# Antibody mutations at an acidic site on a bacterial carrier domain

A lone phenylalanine, surrounded by glutamates, aspartates and aliphatic side chains, marks the mostly helical site examined here. The target is a bacterial carrier domain-containing protein, and the binder is an antibody Fv.

Target sequence: MTDAQKTAALEIMDLFKQAIWEVDQKQLDDLELNHQISSLGIDSVAMLEVIGFLEDELEIHLPDEMLANVKTVGDLAMAVSKVRAAA

Starting design: VH: EVQLVESGGGLVQPGGSLRLSCATSGYDSKFGAIHWVRQAPGKGLEWVASILRLDSRTNYNQRFKGRFTISLDKSKRTAYLQMNSLRAEDTAVYYCASGLTGAFDYWGQGTLVTVSS VL: DIQMTQSPSSLSASVGDRVTITCRASQSLYRQLRNRLHWYQQKPGKAPKVLISYASTLQSGVPSRFSGSGSGTDFTLTISSLQPEDFATYYCQHSYDPPPTFGQGTKVEIK

Predicted structure:
């Protein structure tokens, strides 16, 4: 991951934390790019709404096949960055 | 408490230009979009343009393509709508609006633009 | 672009009446478990105010007599017992993708 890619990923992680707060009223401390999304204590219904929040804020649509390959916070950030670059 | 305040409206002749300002305050987040929405007298709401606060990506209503430009000065926390080649049908109240999602949670009071000879 | 069609364009009703306003989108607004459809109230001389987000989520401070329903392309705003302060024009708006568009509005007059 380049320095520019890491900077962009950290900004997307900040939006992800805000999305979780808006959807699930959960404040996450010390989130890192290598953290597993499945370990954040957020059920799959809430996570889809969080994804929808990201899509709405960034004016993008994340394909289901891309989301299926996302495991970490960093994976999500990279998927978002890829779609934003193509838009 | 988020506040949006429009300014820059007034009377202008057809073919003229105006720049509208939307001063924002009370935001704790660098996310969200600033939108311009207009309403001609006695008519409905019409979306004009938007700018994302994060990366300044813009979108425009194609009806105004090439005549209106949205911009954002992050240091002044102010969005602008530059309107050129104005026509009588551009007469409207211009609102700025914002939110973190696609709903417009916050609106300014509006600024009246009148395009007349 | 997604077109939004409201019905009726205007209506008159008495205090206490149940009022329904419909909004139809030219394509589905459903994505990631929510409908990207929002309802606004606008009183004369004032900016619009969001009443309902995501088809059915009532905004803070909005009276419970307002409710929203529907999914996909068809949506309804309901006022269960019309009050004198509900005289206004109501708009739907989608946020599915840019450009967002508004319905043409529904003017509600109190008899």
């Amino acid at each position: 991951m380049t320095d520019a890619q890491k900077t962009a990923a950290l900004e997307i992680m900040d939006l992800f934390k805000q999305a979780i707060w808006e959807v699930d009223q959960k404040q996450l401390d010390d989130l890192e790019l290598n953290h597993q999304i499945s370990s954040l204590g957020i059920d799959s219904v809430a996570m889809l709404e969080v994804i929808g929040f990201l899509e709405d804020e960034l004016e993008i649509h994340l394909p289901d096949e891309m989301l299926a390959n996302v495991k970490t916070v960093g994976d999500l950030a990279m998927a978002v960055s890829k779609v934003r670059a193509a838009a | 408490e988020v506040q949006l305040v429009e300014s820059g409206g007034g009377l202008v002749q057809p073919g003229g230009s105006l720049r509208l300002s939307c001063a924002t305050s009370g935001y704790d987040s660098k996310f969200g979009a600033i939108h311009w929405v207009r309403q001609a007298p006695g008519k409905g709401l019409e979306w004009v343009a938007s700018i994302l606060r994060l990366d300044s990506r813009t979108n425009y209503n194609q009806r105004f393509k090439g005549r209106f430009t949205i911009s954002l000065d992050k240091s002044k926390r102010t969005a602008y709508l530059q309107m050129n080649s104005l026509r009588a049908e551009d007469t409207a109240v211009y609102y700025c609006a914002s939110g973190l999602t696609g709903a417009f949670d916050y609106w300014g009071q509006g600024t009246l633009v009148t395009v007349s000879s | 672009d997604i077109q939004m069609t409201q019905s009726p364009s205007s209506l008159s009703a008495s205090v206490g009446d149940r009022v329904t306003i419909t909004c139809r989108a030219s394509q589905s607004l459903y994505r990631q478990l929510r409908n990207r459809l929002h309802w606004y109230q606008q009183k004369p001389g004032k900016a619009p105010k969001v009443l309902i987000s995501y088809a059915s989520t009532l905004q803070s401070g909005v009276p419970s007599r307002f409710s929203g329903s529907g999914s996909g392309t068809d949506f309804t705003l309901t006022i269960s017992s019309l009050q004198p302060e509900d005289f206004a024009t109501y708009y739907c708006q989608h946020s599915y993708d840019p450009p967002p568009t508004f319905g043409q509005g529904t003017k509600v007059e109190i008899k």

All structures and effects on binding are computed predictions, not measurements. Binder residues carry H: (heavy chain) or L: (light chain), target residues have no prefix, and numbering is sequential along each chain. Each step mutates the baseline, the best design so far.

## 1. L:R31K/L:S95D

In CDR-L1, L:Arg31 forms salt bridges with Glu55 and Asp56 and hydrogen-bonds to His61, while L:Ser95 in CDR-L3 grazes Asp56. The variant's predicted interaction loses much of its strength against the baseline. No reliable pose emerges. Lysine may fail to reproduce arginine's hydrogen bonding, and the new aspartate may repel Asp56, but the effects cannot be separated.

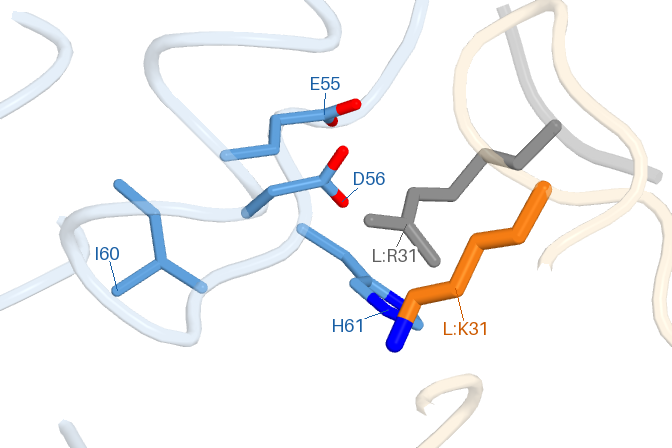
L:R31K, overlaid on the earlier pose near Glu55, Asp56 and His61, with the old side chain gray, the new one orange and target residues blue. Here and below, any dashes link polar atoms that lie close in one sampled model; the text follows the consensus of the predictions, so the two can differ.

## 2. H:G32A

H:Gly32 in CDR-H1 hydrogen-bonds to Glu57 through its backbone. The alanine variant is expected to bind less tightly than the baseline. Packing against Glu57 replaces the hydrogen bond, and H:Lys30 and H:Phe31 lose contact with Asp14. Even a methyl group appears to displace this loop.

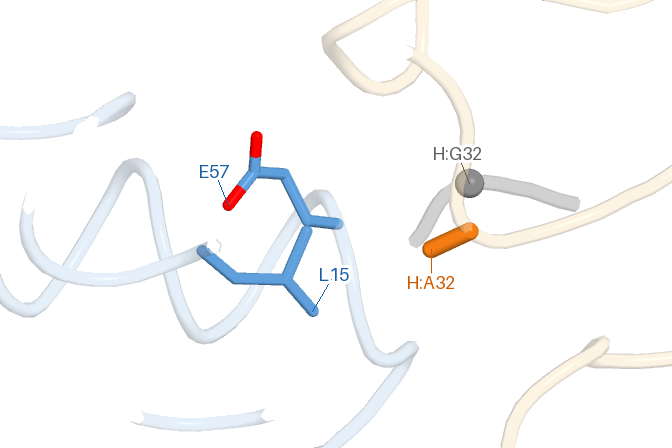
H:G32A beside Leu15 and Glu57, with the old binder overlaid on the new pose.

## 3. L:D97R

L:Asp97 in CDR-L3 only brushes His61. Predicted binding is essentially unaltered by the charge reversal. The arginine finds no stable partner, and L:Arg31 loses its His61 contacts and its packing on Glu55. Added positive charge seems to offer little without an acid to pair with.

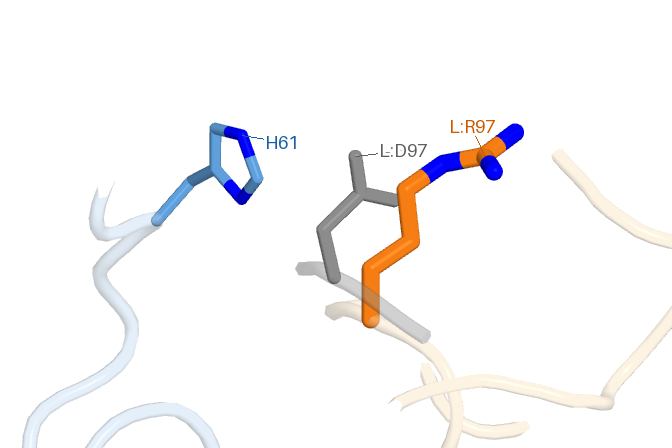
L:D97R near His61.

## 4. L:S95T

L:Ser95 lies at the fringe of Asp56. The modelled interaction keeps roughly the strength of the baseline. Threonine is just as peripheral, which probably explains the tolerance. L:Asp97 gains a hydrogen bond to His61, while L:Tyr54 loses its bond to Asp56.

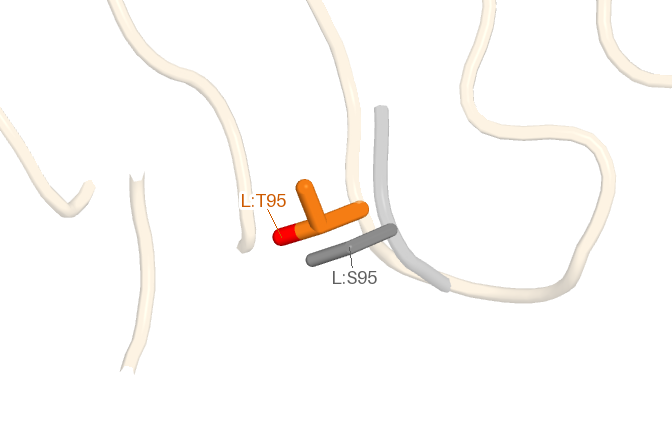
L:S95T, with no target residue close enough to be drawn.

## 5. H:G32N

This mutation adds a polar side chain where the H:Gly32 backbone meets Glu57. The variant is predicted to bind less tightly than the baseline. Asparagine hydrogen-bonds to the Glu57 backbone and L:Tyr54 gains packing on Phe53, but the Asp14 contacts vanish again and H:Leu52 leaves Leu58. Together with alanine, this suggests that the loop fits best with no side chain here.

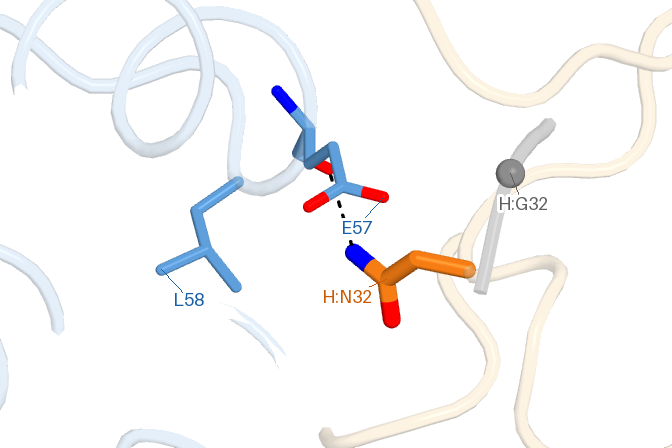
H:G32N beside Glu57 and Leu58.

## 6. H:L52H/L:Y96S

H:Leu52 in CDR-H2 rests on Leu58 and Glu59, and L:Tyr96 in CDR-L3 packs against His61 and hydrogen-bonds to it through the backbone. Computed binding is severely impaired. Histidine retains Leu58 and bonds to the Glu57 backbone but gives up Glu59, while serine keeps only the backbone bond. Packing on Asp14 and Glu55 also declines. Reduced nonpolar contact is a plausible cause, though neither mutation is isolated.

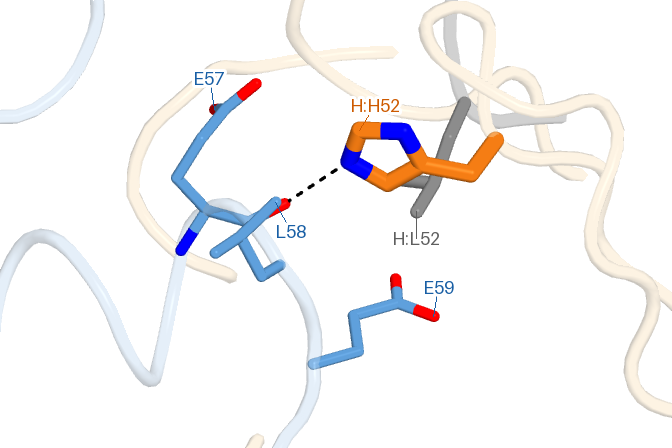
H:L52H with Glu57, Leu58 and Glu59.

## 7. L:R31N

L:Arg31, which spans Glu55, Asp56 and His61, is now replaced on its own. The predicted interaction is far weaker than that of the baseline. Asparagine retains only a hydrogen bond to Glu55. A short, neutral amide presumably lacks the reach and charge that this acidic stretch of helix favors.

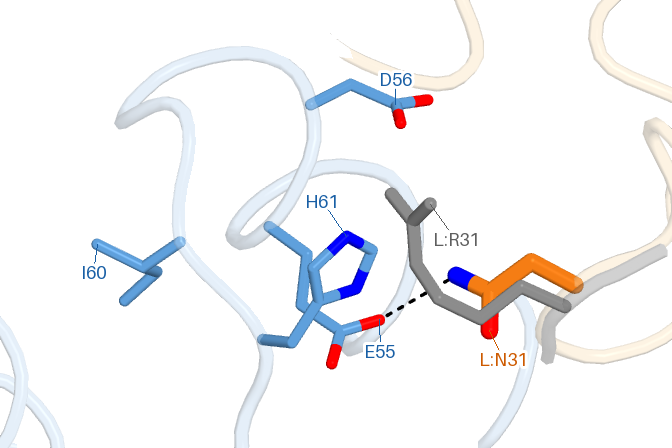
L:R31N facing Glu55, Asp56 and His61.

## 8. L:R34I

L:Arg34 in CDR-L1 forms a salt bridge with Glu49. The isoleucine variant is expected to bind much less tightly than the baseline. It merely packs on Glu49, and although L:Asp97 gains a bond to His61, contacts at Asp14, Glu55 and Leu58 are lost. A branched, nonpolar residue probably suits this acidic surface poorly and may shift the wider interface.

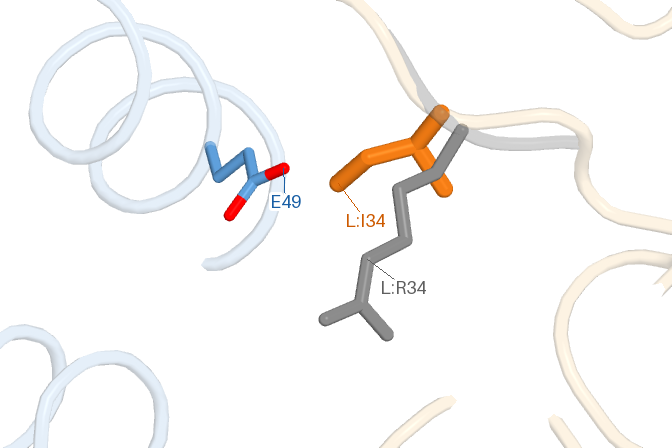
L:R34I beside Glu49.

## 9. H:N59D

H:Asn59 in CDR-H2 hydrogen-bonds to the target's Glu59. Modelled binding is greatly impaired, and the variant cannot be placed on the target with confidence. Aspartate has nearly the same shape, so the likely cause is the exchange of a hydrogen-bond donor for a negative charge that repels the glutamate.

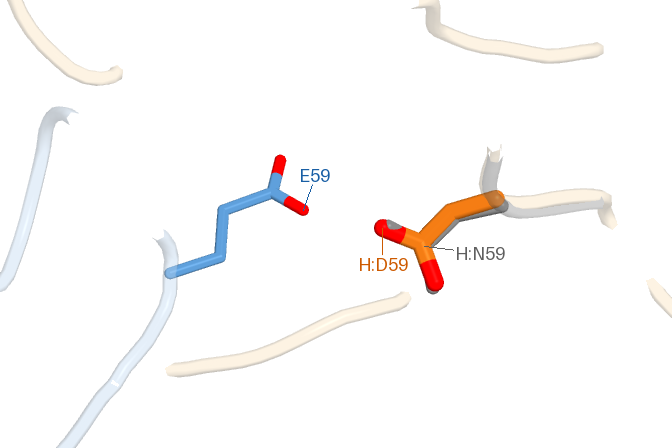
H:N59D near Glu59, overlaid on the earlier pose.

## 10. L:L33G

L:Leu33 in CDR-L1 lies against the hydrophobic Val45 and Leu48. The predicted interaction gains strength, and this variant becomes the baseline. Glycine only skims Leu48 and Glu49, but L:Gln32 now packs on Leu48, H:Arg57 pairs with Glu59, and L:Asp97 bonds to His61. L:Arg31 sheds its Glu55 packing and His61 hydrogen bond. L:Arg34 loses its Glu49 salt bridge, so that bridge alone is unlikely to explain step 8. Glycine may free the loop to settle differently.

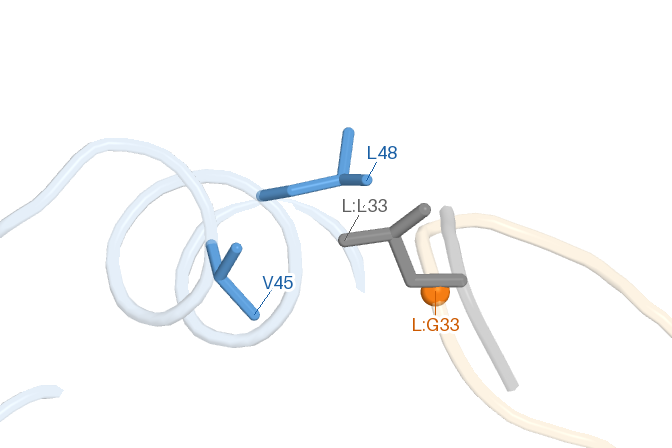
L:L33G next to Val45 and Leu48.

## 11. H:L54F/L:D97Q

H:Leu54 in CDR-H2 packs on Glu11, and L:Asp97 now hydrogen-bonds to His61. The variant is predicted to bind far less tightly than the baseline. Phenylalanine extends to Leu58 and Arg84, and glutamine scarcely reaches His61, which bonds instead to L:Arg31 and L:Tyr96. H:Arg57 loses its Glu59 salt bridge and sits near the like-charged Arg84. The ring may crowd CDR-H2 into this arrangement, but it is not tested alone.

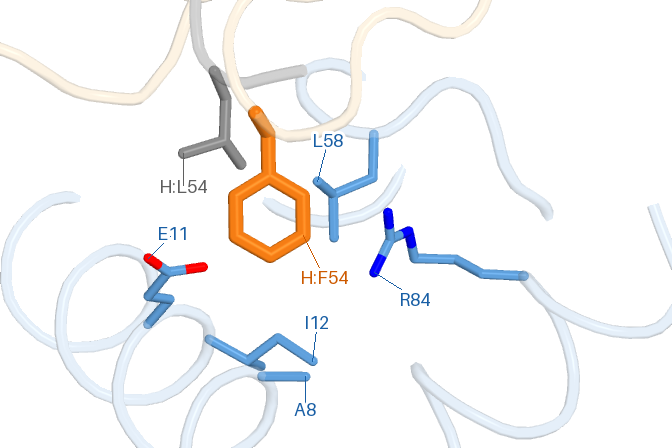
H:L54F among Glu11, Leu58 and Arg84.

## 12. L:Q32R

L:Gln32 in CDR-L1 packs on Leu48, Gly52 and Glu55 and hydrogen-bonds to the last. Predicted binding improves, and the mutation is carried forward with L:L33G. Arginine keeps that packing, adds Ile51, forms salt bridges with Glu55 and Asp64, and bonds to the Leu62 backbone. The site seems to suit both its parts: the aliphatic stem lies along nonpolar residues while the charged tip reaches the acids.

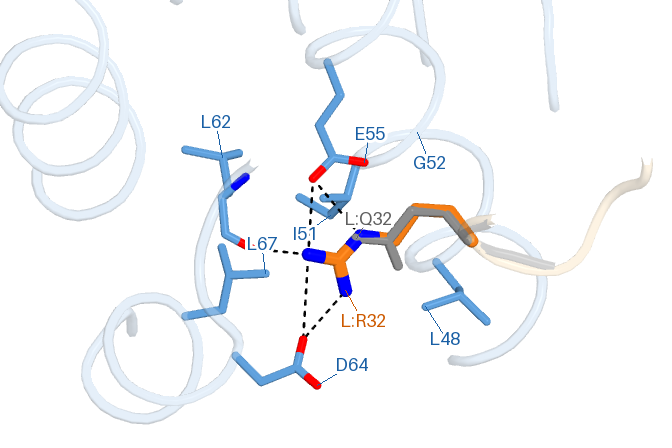
L:Q32R among Leu48, Ile51, Glu55, Leu62 and Asp64.

## 13. H:L100Y/L:P100R

H:Leu100 in CDR-H3 packs on Gln18, Glu22 and Phe53, whereas L:Pro100 in CDR-L3 has no persistent target contact. The computed interaction stays about as strong as that of the baseline, which is retained. Tyrosine touches the same residues and Glu57 only lightly, arginine grazes Asp56, and H:Lys30 loses its Asp14 salt bridge. Neither new side chain appears firmly engaged, although opposing effects could also cancel.

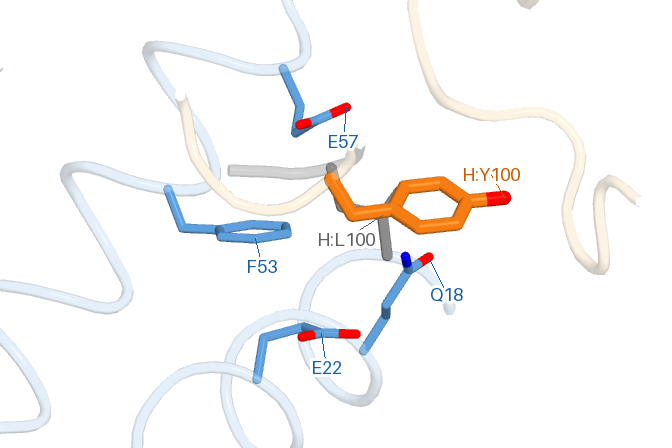
H:L100Y near Gln18, Glu22, Phe53 and Glu57.

## 14. L:P98S

L:Pro98 in CDR-L3 rests against Glu59. The serine variant is expected to bind less tightly than the baseline. Serine makes no lasting target contact, and the bond from L:Asp97 to His61 disappears. Proline probably supplies both a packing surface and the rigidity that positions its neighbor.

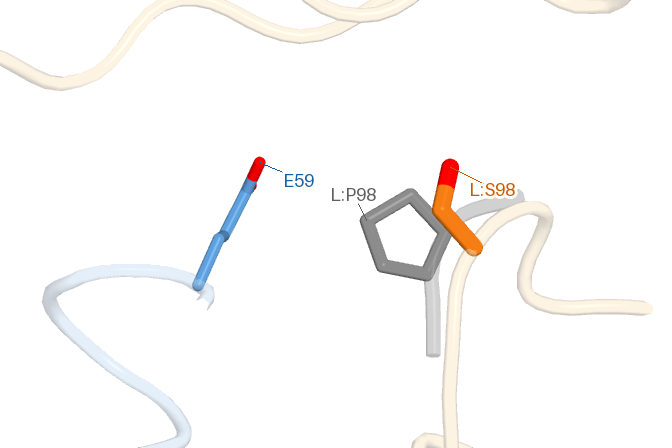
L:P98S near Glu59.

## 15. H:L100Y/H:A103I

The replacement of H:Leu100, which lies on Gln18, Glu22 and Phe53, is here paired with a mutation at H:Ala103, a CDR-H3 residue without stable target contact. Modelled binding improves, and both mutations are kept. Tyrosine now packs on its predecessor's partners, while H:Thr101 gains packing on Asp56 and Glu57 and a backbone hydrogen bond to Glu57. The L:Arg31 salt bridge to Glu55 and the L:Asp97 bond to His61 are lost. Isoleucine makes no steady contact and may shape the loop from behind, but neither mutation can be credited alone.

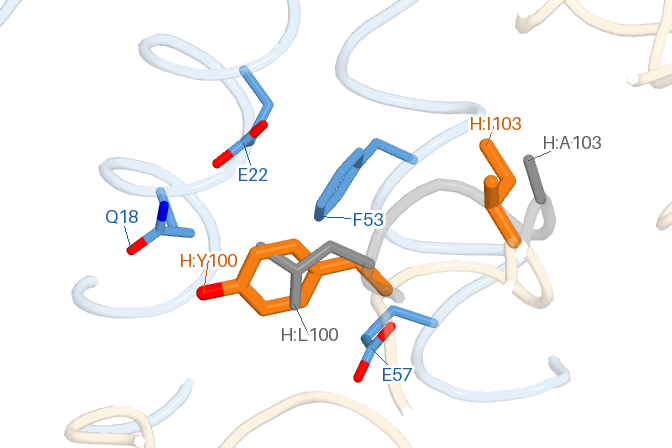
H:L100Y/H:A103I with Gln18, Glu22, Phe53 and Glu57.

## Final design and target preferences

The best design combines L:Q32R/L:L33G/H:L100Y/H:A103I. Its modelled interface is confident, and its predicted binding is far stronger than that of the starting design.

Final design: VH: EVQLVESGGGLVQPGGSLRLSCATSGYDSKFGAIHWVRQAPGKGLEWVASILRLDSRTNYNQRFKGRFTISLDKSKRTAYLQMNSLRAEDTAVYYCASGYTGIFDYWGQGTLVTVSS VL: DIQMTQSPSSLSASVGDRVTITCRASQSLYRRGRNRLHWYQQKPGKAPKVLISYASTLQSGVPSRFSGSGSGTDFTLTISSLQPEDFATYYCQHSYDPPPTFGQGTKVEIK

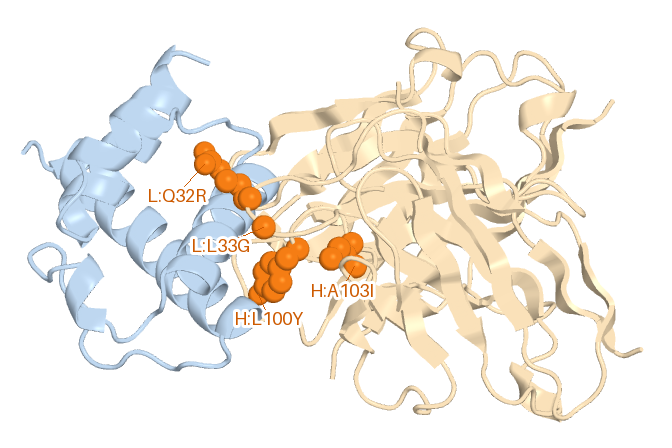
The final complex, with the target pale blue, the binder pale orange and side chains that differ from the start as orange spheres.

The predictions favor long, positively charged side chains where they reach the target's acids. L:Arg32 pairs with Glu55 and Asp64, L:Arg31 and L:Arg36 with Asp56, H:Arg57 with Glu59, and H:Lys30 with Asp14, while L:Arg34 lies against Glu49. The basic Arg84 takes an acid, H:Asp55. Around Phe53, the favored packing comes from H:Tyr100 and H:Thr101, with H:Ile103 in the same loop.

The predictions also favor glycine at H:32 and L:33, proline at L:98, and a neutral hydrogen-bond donor at H:59. They disfavor a negative charge facing Glu59, a short amide at L:31, isoleucine at L:34 and added bulk at H:32. Less certainly, because their mutations are tested only in pairs, H:Leu52, H:Leu54 and L:Tyr96 are best left in place.